# Nanobody designs against a symmetrical bis(5'-nucleosyl)-tetraphosphatase

The target was bis(5'-nucleosyl)-tetraphosphatase (symmetrical) from a Chloroflexota bacterium.

Target sequence: MSELLKKLNEYLNGLPIQLQDHLHRTAKLGRELSILHEVNEEKVFVSCIAHDIAKKLNNDEILEESIQNKLTISFEEEKSPILMHGPLAAFWLRKKFKCKDQEIIDSVFFHTTGRPYMSQIEKVVFLADKVEPQKVESNPDLLEVLDVCQSDLDLAIFKYLEMKIRQLLNQGVIIHPLAIEARNFYMK

Starting nanobody, numbered sequentially along the chain: QVQLQESGGGLVQAGGSLRVSCAASGRDLGRYAVAWFRQAPGKEREFLAAMGWNRRTYYGDSVRGRFTISRDYAKNSVDLQLDGLRPEDTAVYYCAAQEFPPDDLKASSFDYWGQGTQVTVSS

All structures and binding changes were predicted by computation, and none was checked by measurement.

## R31L+N54T+P102R+D103I

In CDR1, R31 formed a salt bridge with target D106, hydrogen-bonded to target Q102 and lay against target I105, F109 and F110. N54 in CDR2 only grazed the target. In CDR3, the P102 backbone hydrogen-bonded to target T72, and D103 touched target K70.

R31L+N54T+P102R+D103I, compared with the starting design, was predicted to reduce affinity greatly. No reliable pose emerged. Leucine cannot supply arginine's polar bonds, but any of the replacements could have contributed.

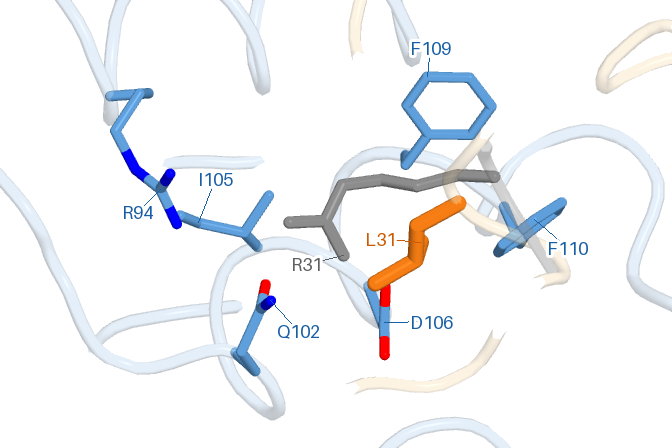
R31L laid onto the earlier pose near target D106, F109 and F110, with the old side chain gray, the new one orange and target residues blue. Dashes in these pictures mark polar contacts in a single prediction; some don't hold up in repeat predictions, and the text doesn't count them.

## R55K+D103E

R55 in CDR2 formed a salt bridge with target E181, and D103 rested against target K70.

The R55K+D103E substitutions sharply reduced predicted affinity, leaving the binding mode uncertain. Both preserved charge, so side-chain length or shape may have mattered at one or both sites.

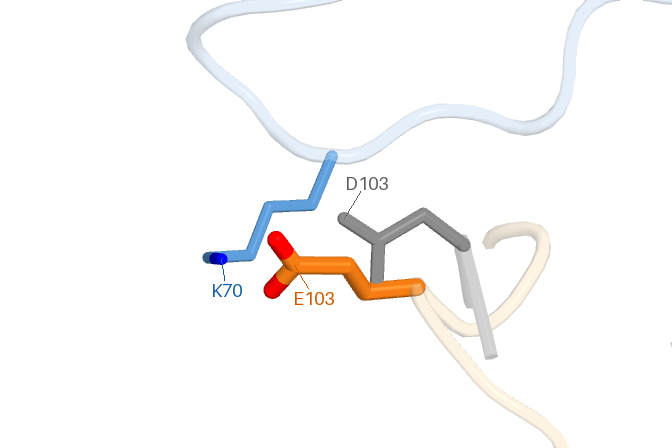
D103E laid onto the earlier pose beside target K70.

## W53F+F100R

W53 in CDR2 lay against target E77, P87, F109, H176 and L178. F100 in CDR3 nestled among target L71, A90, F91, R94 and F109.

Following W53F+F100R, predicted binding was much reduced, and the nanobody could not be placed reliably. A positive charge in a largely hydrophobic site beside target R94 was a plausible cause, although the smaller ring at 53 may also have cost contact.

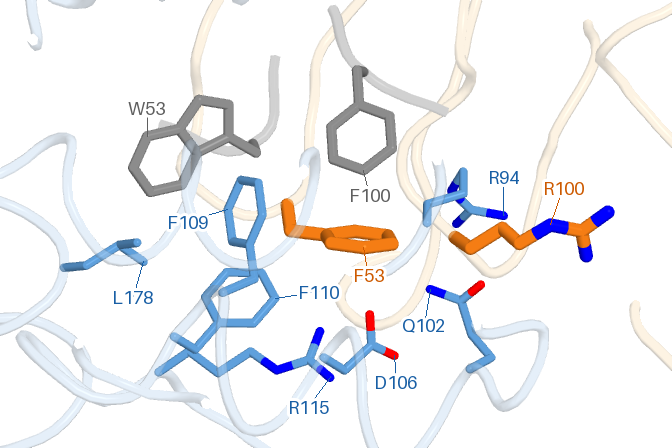
W53F+F100R with target R94, F109, F110 and L178.

## R55F+R56M+P101Q

R55 and R56 in CDR2 formed salt bridges with target E181 and E76, respectively. The backbone of P101 in CDR3 hydrogen-bonded to target T72.

The computed binding call for R55F+R56M+P101Q was a large loss, with no dependable pose. The design removed both charges along with a proline that may have held CDR3 in shape, and these effects could not be separated.

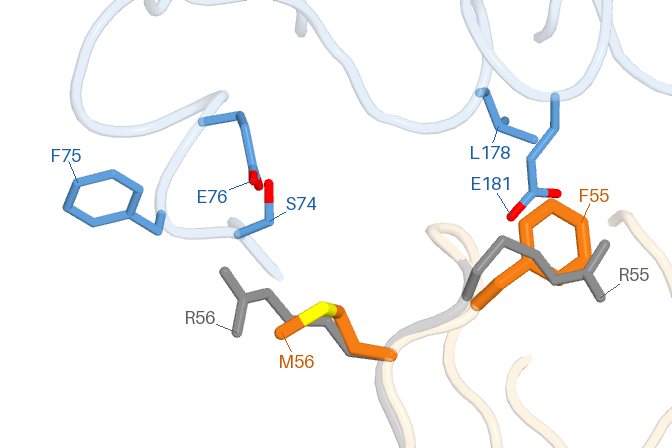
R55F+R56M laid onto the earlier pose near target E76, L178 and E181.

## W53Y+D103Q

W53 touched target E77 and nearby nonpolar residues without forming a hydrogen bond, while D103 simply leaned on target K70.

W53Y+D103Q, compared with the running best, was predicted to enhance affinity, and both replacements were carried forward. Y53 hydrogen-bonded to target E77 and stayed against target F109 and L178. Q103 added hydrogen bonds to the backbone of target K70 and L71. Tyrosine seemed to suit a site with both a carboxylate and a hydrophobic surface, though either replacement could have driven the gain.

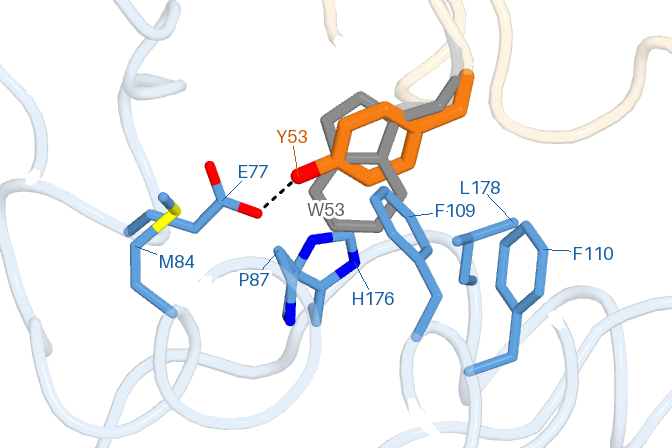
W53Y with target E77, F109 and L178.

## R31P+P102T+Q103T

R31 still engaged target Q102, D106 and the neighboring phenylalanines, while P102 and Q103 hydrogen-bonded along the target's K70–T72 loop.

The R31P+P102T+Q103T substitutions greatly reduced predicted affinity and yielded no trustworthy complex. Disturbing the CDR1 and CDR3 contacts together may have been too costly.

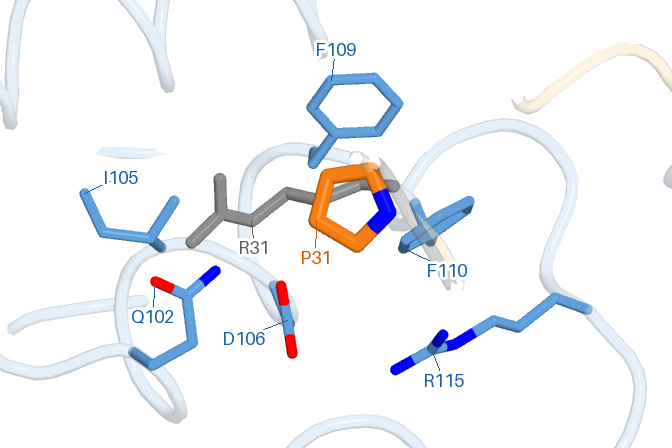
R31P with target Q102, D106, F109 and F110.

## G30P+Y53I

G30 in CDR1 brushed target F110 and R115. Y53 hydrogen-bonded to target E77 and touched target F109 and L178.

Following G30P+Y53I, modelled binding fell steeply and the pose was unresolved. Isoleucine lacks tyrosine's ring and hydroxyl, and proline restricts a backbone that glycine leaves flexible, so either could have been responsible.

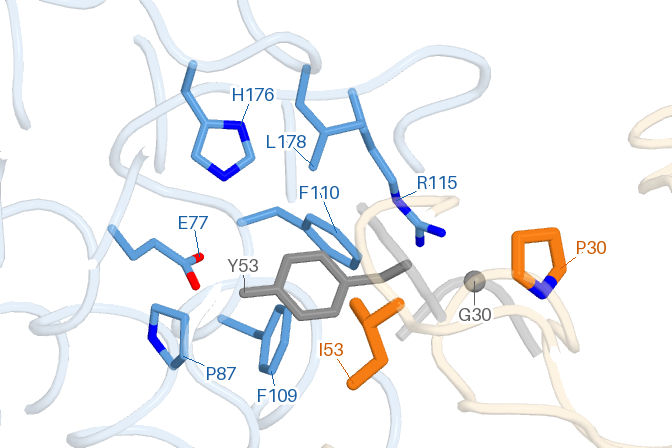
G30P+Y53I laid onto the earlier pose near target E77, F109, F110 and R115.

## R31W

R31 combined polar bonds to target Q102 and D106 with nonpolar contact to target I105, F109 and F110.

The computed binding call for R31W was a large loss, without a credible pose. Here position 31 alone was responsible. The site probably needed arginine's slender chain and charged tip, which a bulky, neutral ring could not imitate.

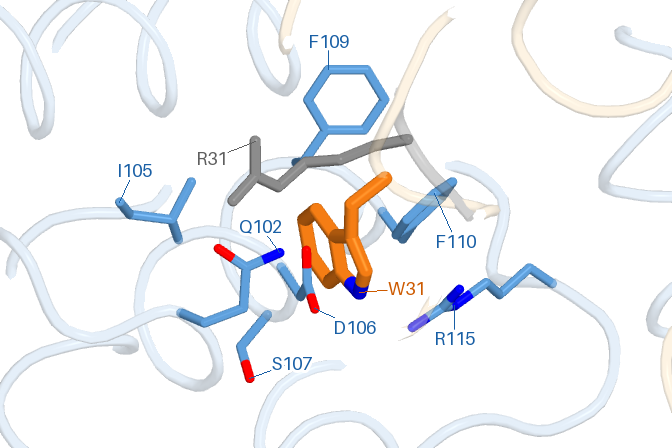
R31W laid onto the earlier pose near target Q102, D106, F109 and F110.

## R31I+Y32R+E99D+Q103T

R31 paired with target D106, and both it and Y32 in CDR1 hydrogen-bonded to target Q102. E99 in CDR3 formed a salt bridge with target R94, and Q103 bonded to the backbone of target K70 and L71.

R31I+Y32R+E99D+Q103T, compared with the running best, was predicted to reduce affinity severely. No pose was convincing. Losing R31 may have sufficed, and the new arginine next door apparently did not compensate.

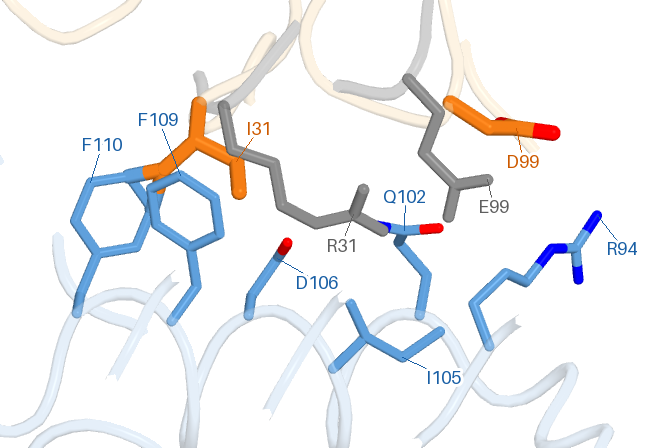
R31I+E99D with target R94, Q102, D106 and F109.

## D28T+R31P+R56K+P102T

D28 in CDR1, R31 and R56 formed salt bridges with target R115, D106 and E76, respectively. The P102 backbone bonded to target T72.

The D28T+R31P+R56K+P102T substitutions reduced predicted affinity. P31 still touched target F109 and F110, and T102 kept the backbone bond, but T28 only skimmed the target and K56 made no lasting contact. The missing salt bridges, especially that of R31, probably contributed.

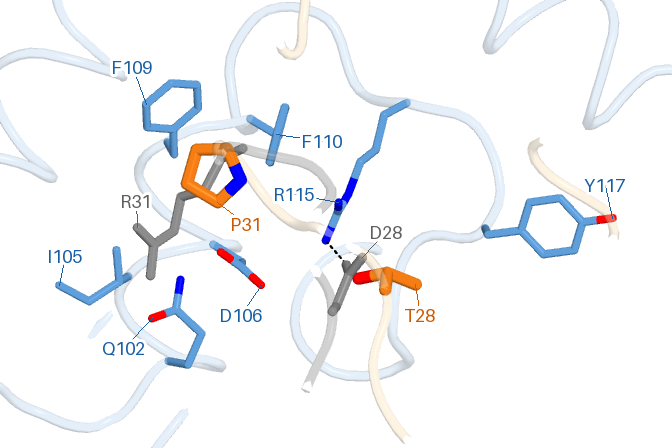
D28T+R31P with target D106, F109, F110 and R115.

## G30R+R31Q+R56G

G30 sat close to target F110 and R115, while R31 and R56 paired with target D106 and E76.

Following G30R+R31Q+R56G, predicted binding was greatly reduced, with no well-defined complex. Glutamine could not replace the charge of R31, and R30 may have been repelled by target R115.

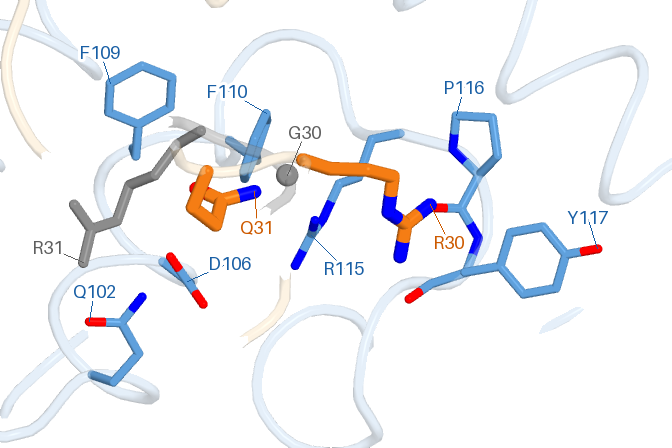
G30R+R31Q laid onto the earlier pose near target D106, F110 and R115.

## R56N

R56 reached from CDR2 to form a salt bridge with target E76.

The computed binding call for R56N was a gain, and this design became the running best. N56 made only light contact with target S74 and F75, but N54 gained a hydrogen bond to target S74 and Y53 reached target F110. The salt bridge was dispensable in the model, perhaps because a shorter side chain let CDR2 settle more closely.

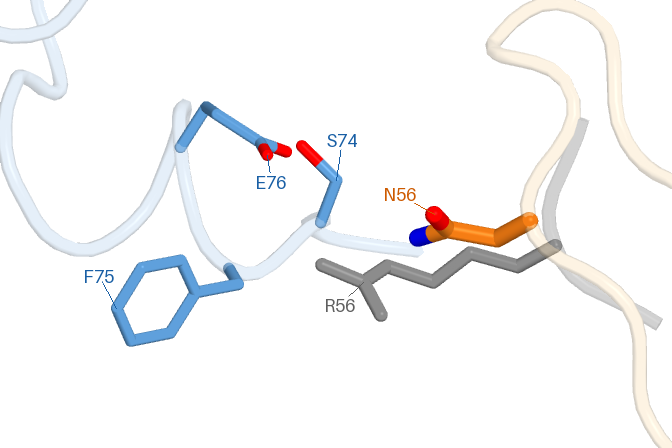
R56N with target S74, F75 and E76.

## R27N+E99D+P102I

R27 in CDR1 touched target Q102. E99 both lay against and paired with target R94, and the P102 backbone bonded to target T72.

R27N+E99D+P102I, compared with the running best, was predicted to reduce affinity. N27 still touched target Q102, D99 kept the salt bridge without the close packing, and I102 met target K70. Backbone hydrogen bonding to target T72 diminished and N54 lost its bond to target S74, suggesting a looser hold on that loop.

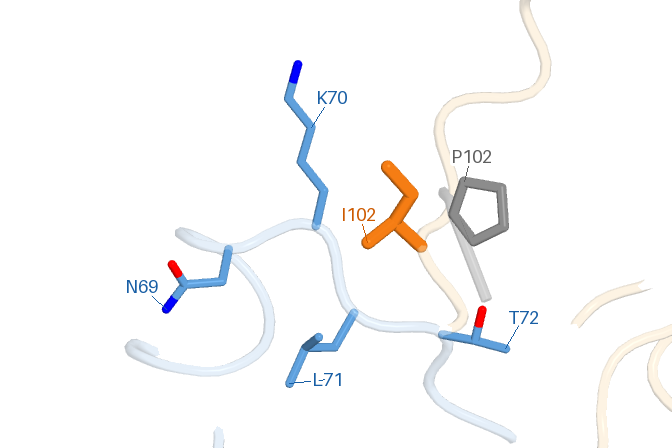
P102I with target K70, L71 and T72.

## D28R

D28 formed a salt bridge with target R115 but also sat near the like-charged target D106.

The D28R substitution reduced predicted affinity. R28 lay against target Y117, which apparently did not make up for leaving target R115 without an acidic partner.

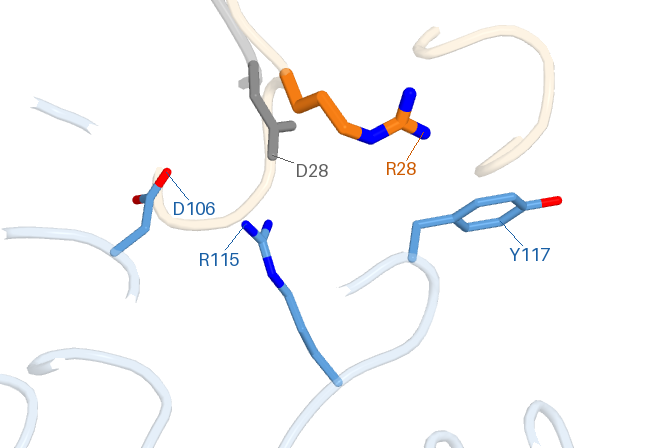
D28R with target D106, R115 and Y117.

## E99D

E99 lay along target R94 and paired with its charge.

Following E99D, predicted binding was reduced. D99 scarcely reached target R94, N54 lost its bond to target S74, and Q103 lost its backbone bond to target K70. Aspartate, one carbon shorter, seemed to lack the reach needed in this setting.

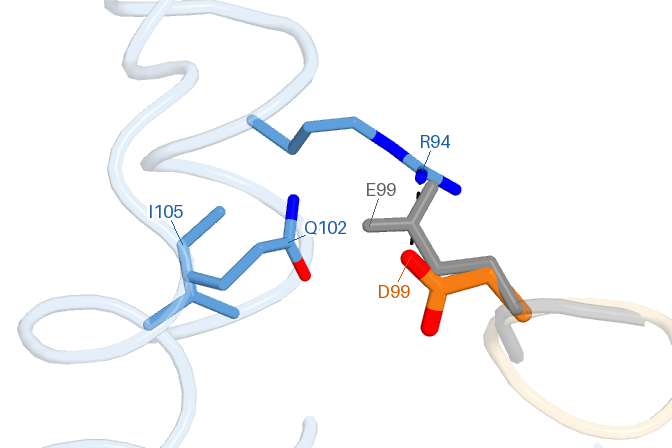
E99D with target R94, Q102 and I105.

## A33L+P102I+Q103D

A33 in CDR1 had no persistent target contact. P102 bonded through its backbone to target T72, and Q103 touched and hydrogen-bonded to target K70 and L71.

The computed binding call for A33L+P102I+Q103D was a gain, and all three replacements entered the running best. I102 added contact with target K70 while keeping the bond to T72. D103, the original residue, retained only the backbone bond to target K70, and Y32 gained a bond to target Q102. Isoleucine may have suited the nonpolar stem of the lysine. L33 stayed off the target, so the contacts did not explain any part it played.

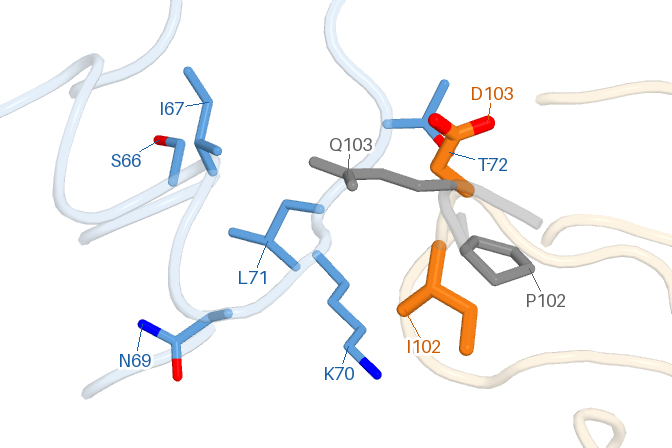
P102I+Q103D with target K70, L71 and T72.

## R31P+Y32R+E99D+I102T

R31 and Y32 hydrogen-bonded to target Q102, and R31 and E99 paired with target D106 and R94. I102 touched target K70 and bonded to target T72.

R31P+Y32R+E99D+I102T, compared with the running best, was predicted to reduce affinity greatly. P31 kept contact with target F109 and F110, R32 bonded to target Q102, and D99 paired with target R94. However, the salt bridge to target D106 disappeared, as did the bond from position 102 to target T72. The missing arginine at 31 was again a likely contributor.

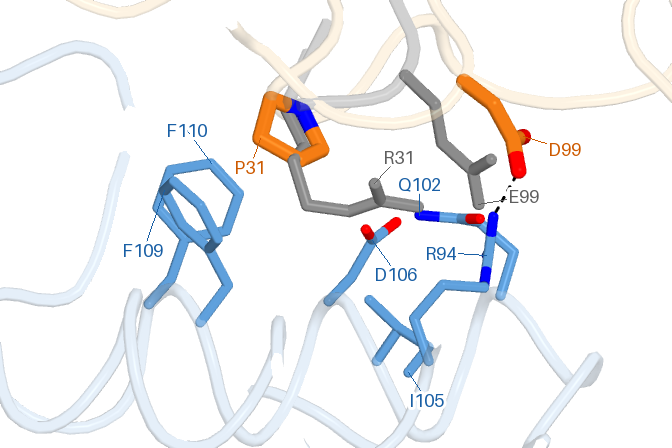
R31P+E99D with target R94, D106, F109 and F110.

## D28R+G30D+G52A+E99D

D28 paired with target R115 while lying near the acidic target D106 and E122. G30 grazed target F110 and R115, G52 in CDR2 made no consistent contact, and E99 paired with target R94.

The D28R+G30D+G52A+E99D substitutions enhanced predicted affinity and were all retained. D30 took over the salt bridge to target R115, and R28 lay against target Y117, despite being near the like-charged R115. A52 touched target T72, D99 paired with target R94, and Y53 and N54 gained contact with target E77.

D28R and E99D had each lowered predicted affinity alone, on the previous running best. D30 may have offset D28R by supplying the missing acid, and A52 may have improved the fit of CDR2, but neither was tested separately.

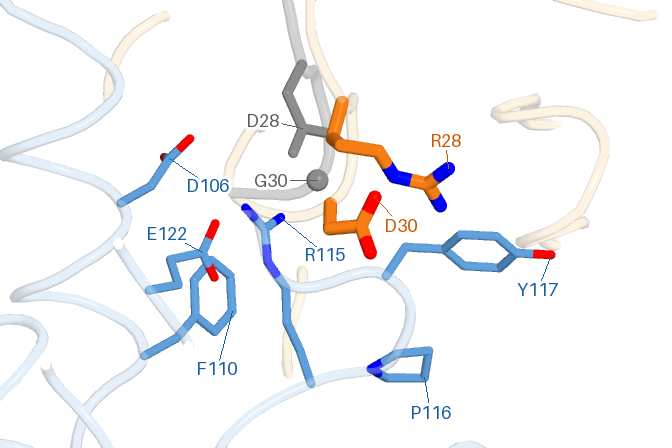
D28R+G30D with target D106, R115, Y117 and E122.

## The resulting nanobody

The best design overall carried D28R+G30D+A33L+G52A+W53Y+R56N+E99D+P102I. It was predicted to bind far better than the starting design, and its interface was modelled with confidence.

Final sequence: QVQLQESGGGLVQAGGSLRVSCAASGRRLDRYLVAWFRQAPGKEREFLAAMAYNRNTYYGDSVRGRFTISRDYAKNSVDLQLDGLRPEDTAVYYCAAQDFPIDDLKASSFDYWGQGTQVTVSS

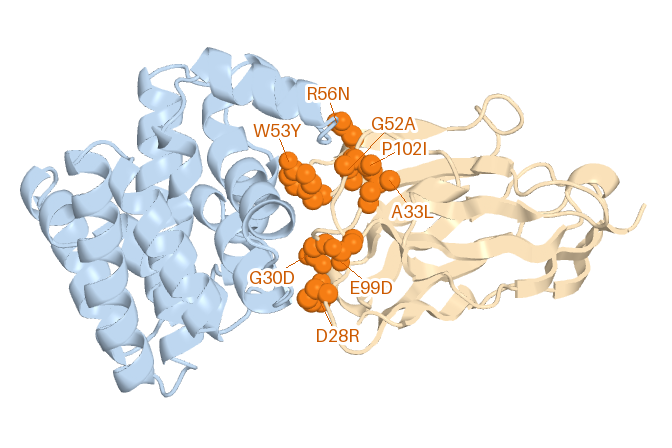
The whole final complex, with the target pale blue, the nanobody pale orange and side chains that differ from the start as orange spheres.

## What the predictions favored on this target

The strongest preference was for arginine at binder position 31, pairing with target D106 and lying across target I105, F109 and F110. Every design that replaced it lost predicted affinity. Hydrophobic F100 filled the neighboring site at target L71, A90, F91 and F109, though it was never varied alone.

The favored designs placed acids opposite target R115 and R94. Binder position 28 or 30 could serve the former and position 99 the latter, where aspartate fared well only alongside other replacements.

In CDR2, the predictions favored tyrosine at 53, reaching target E77 and F109, and the shorter, neutral asparagine at 56. In CDR3, P101 and D103 held the target's K70–T72 loop through backbone hydrogen bonds, with I102 against target K70. Framework Y73, never varied, touched target P116 and Y117 and hydrogen-bonded to target E181.

The predictions argued against replacing R31 or leaving target R115 without an acidic partner. With less certainty, because other replacements came with them, they also disfavored a charge at binder position 100, a nonaromatic residue at 53, and changes to R55 or P101.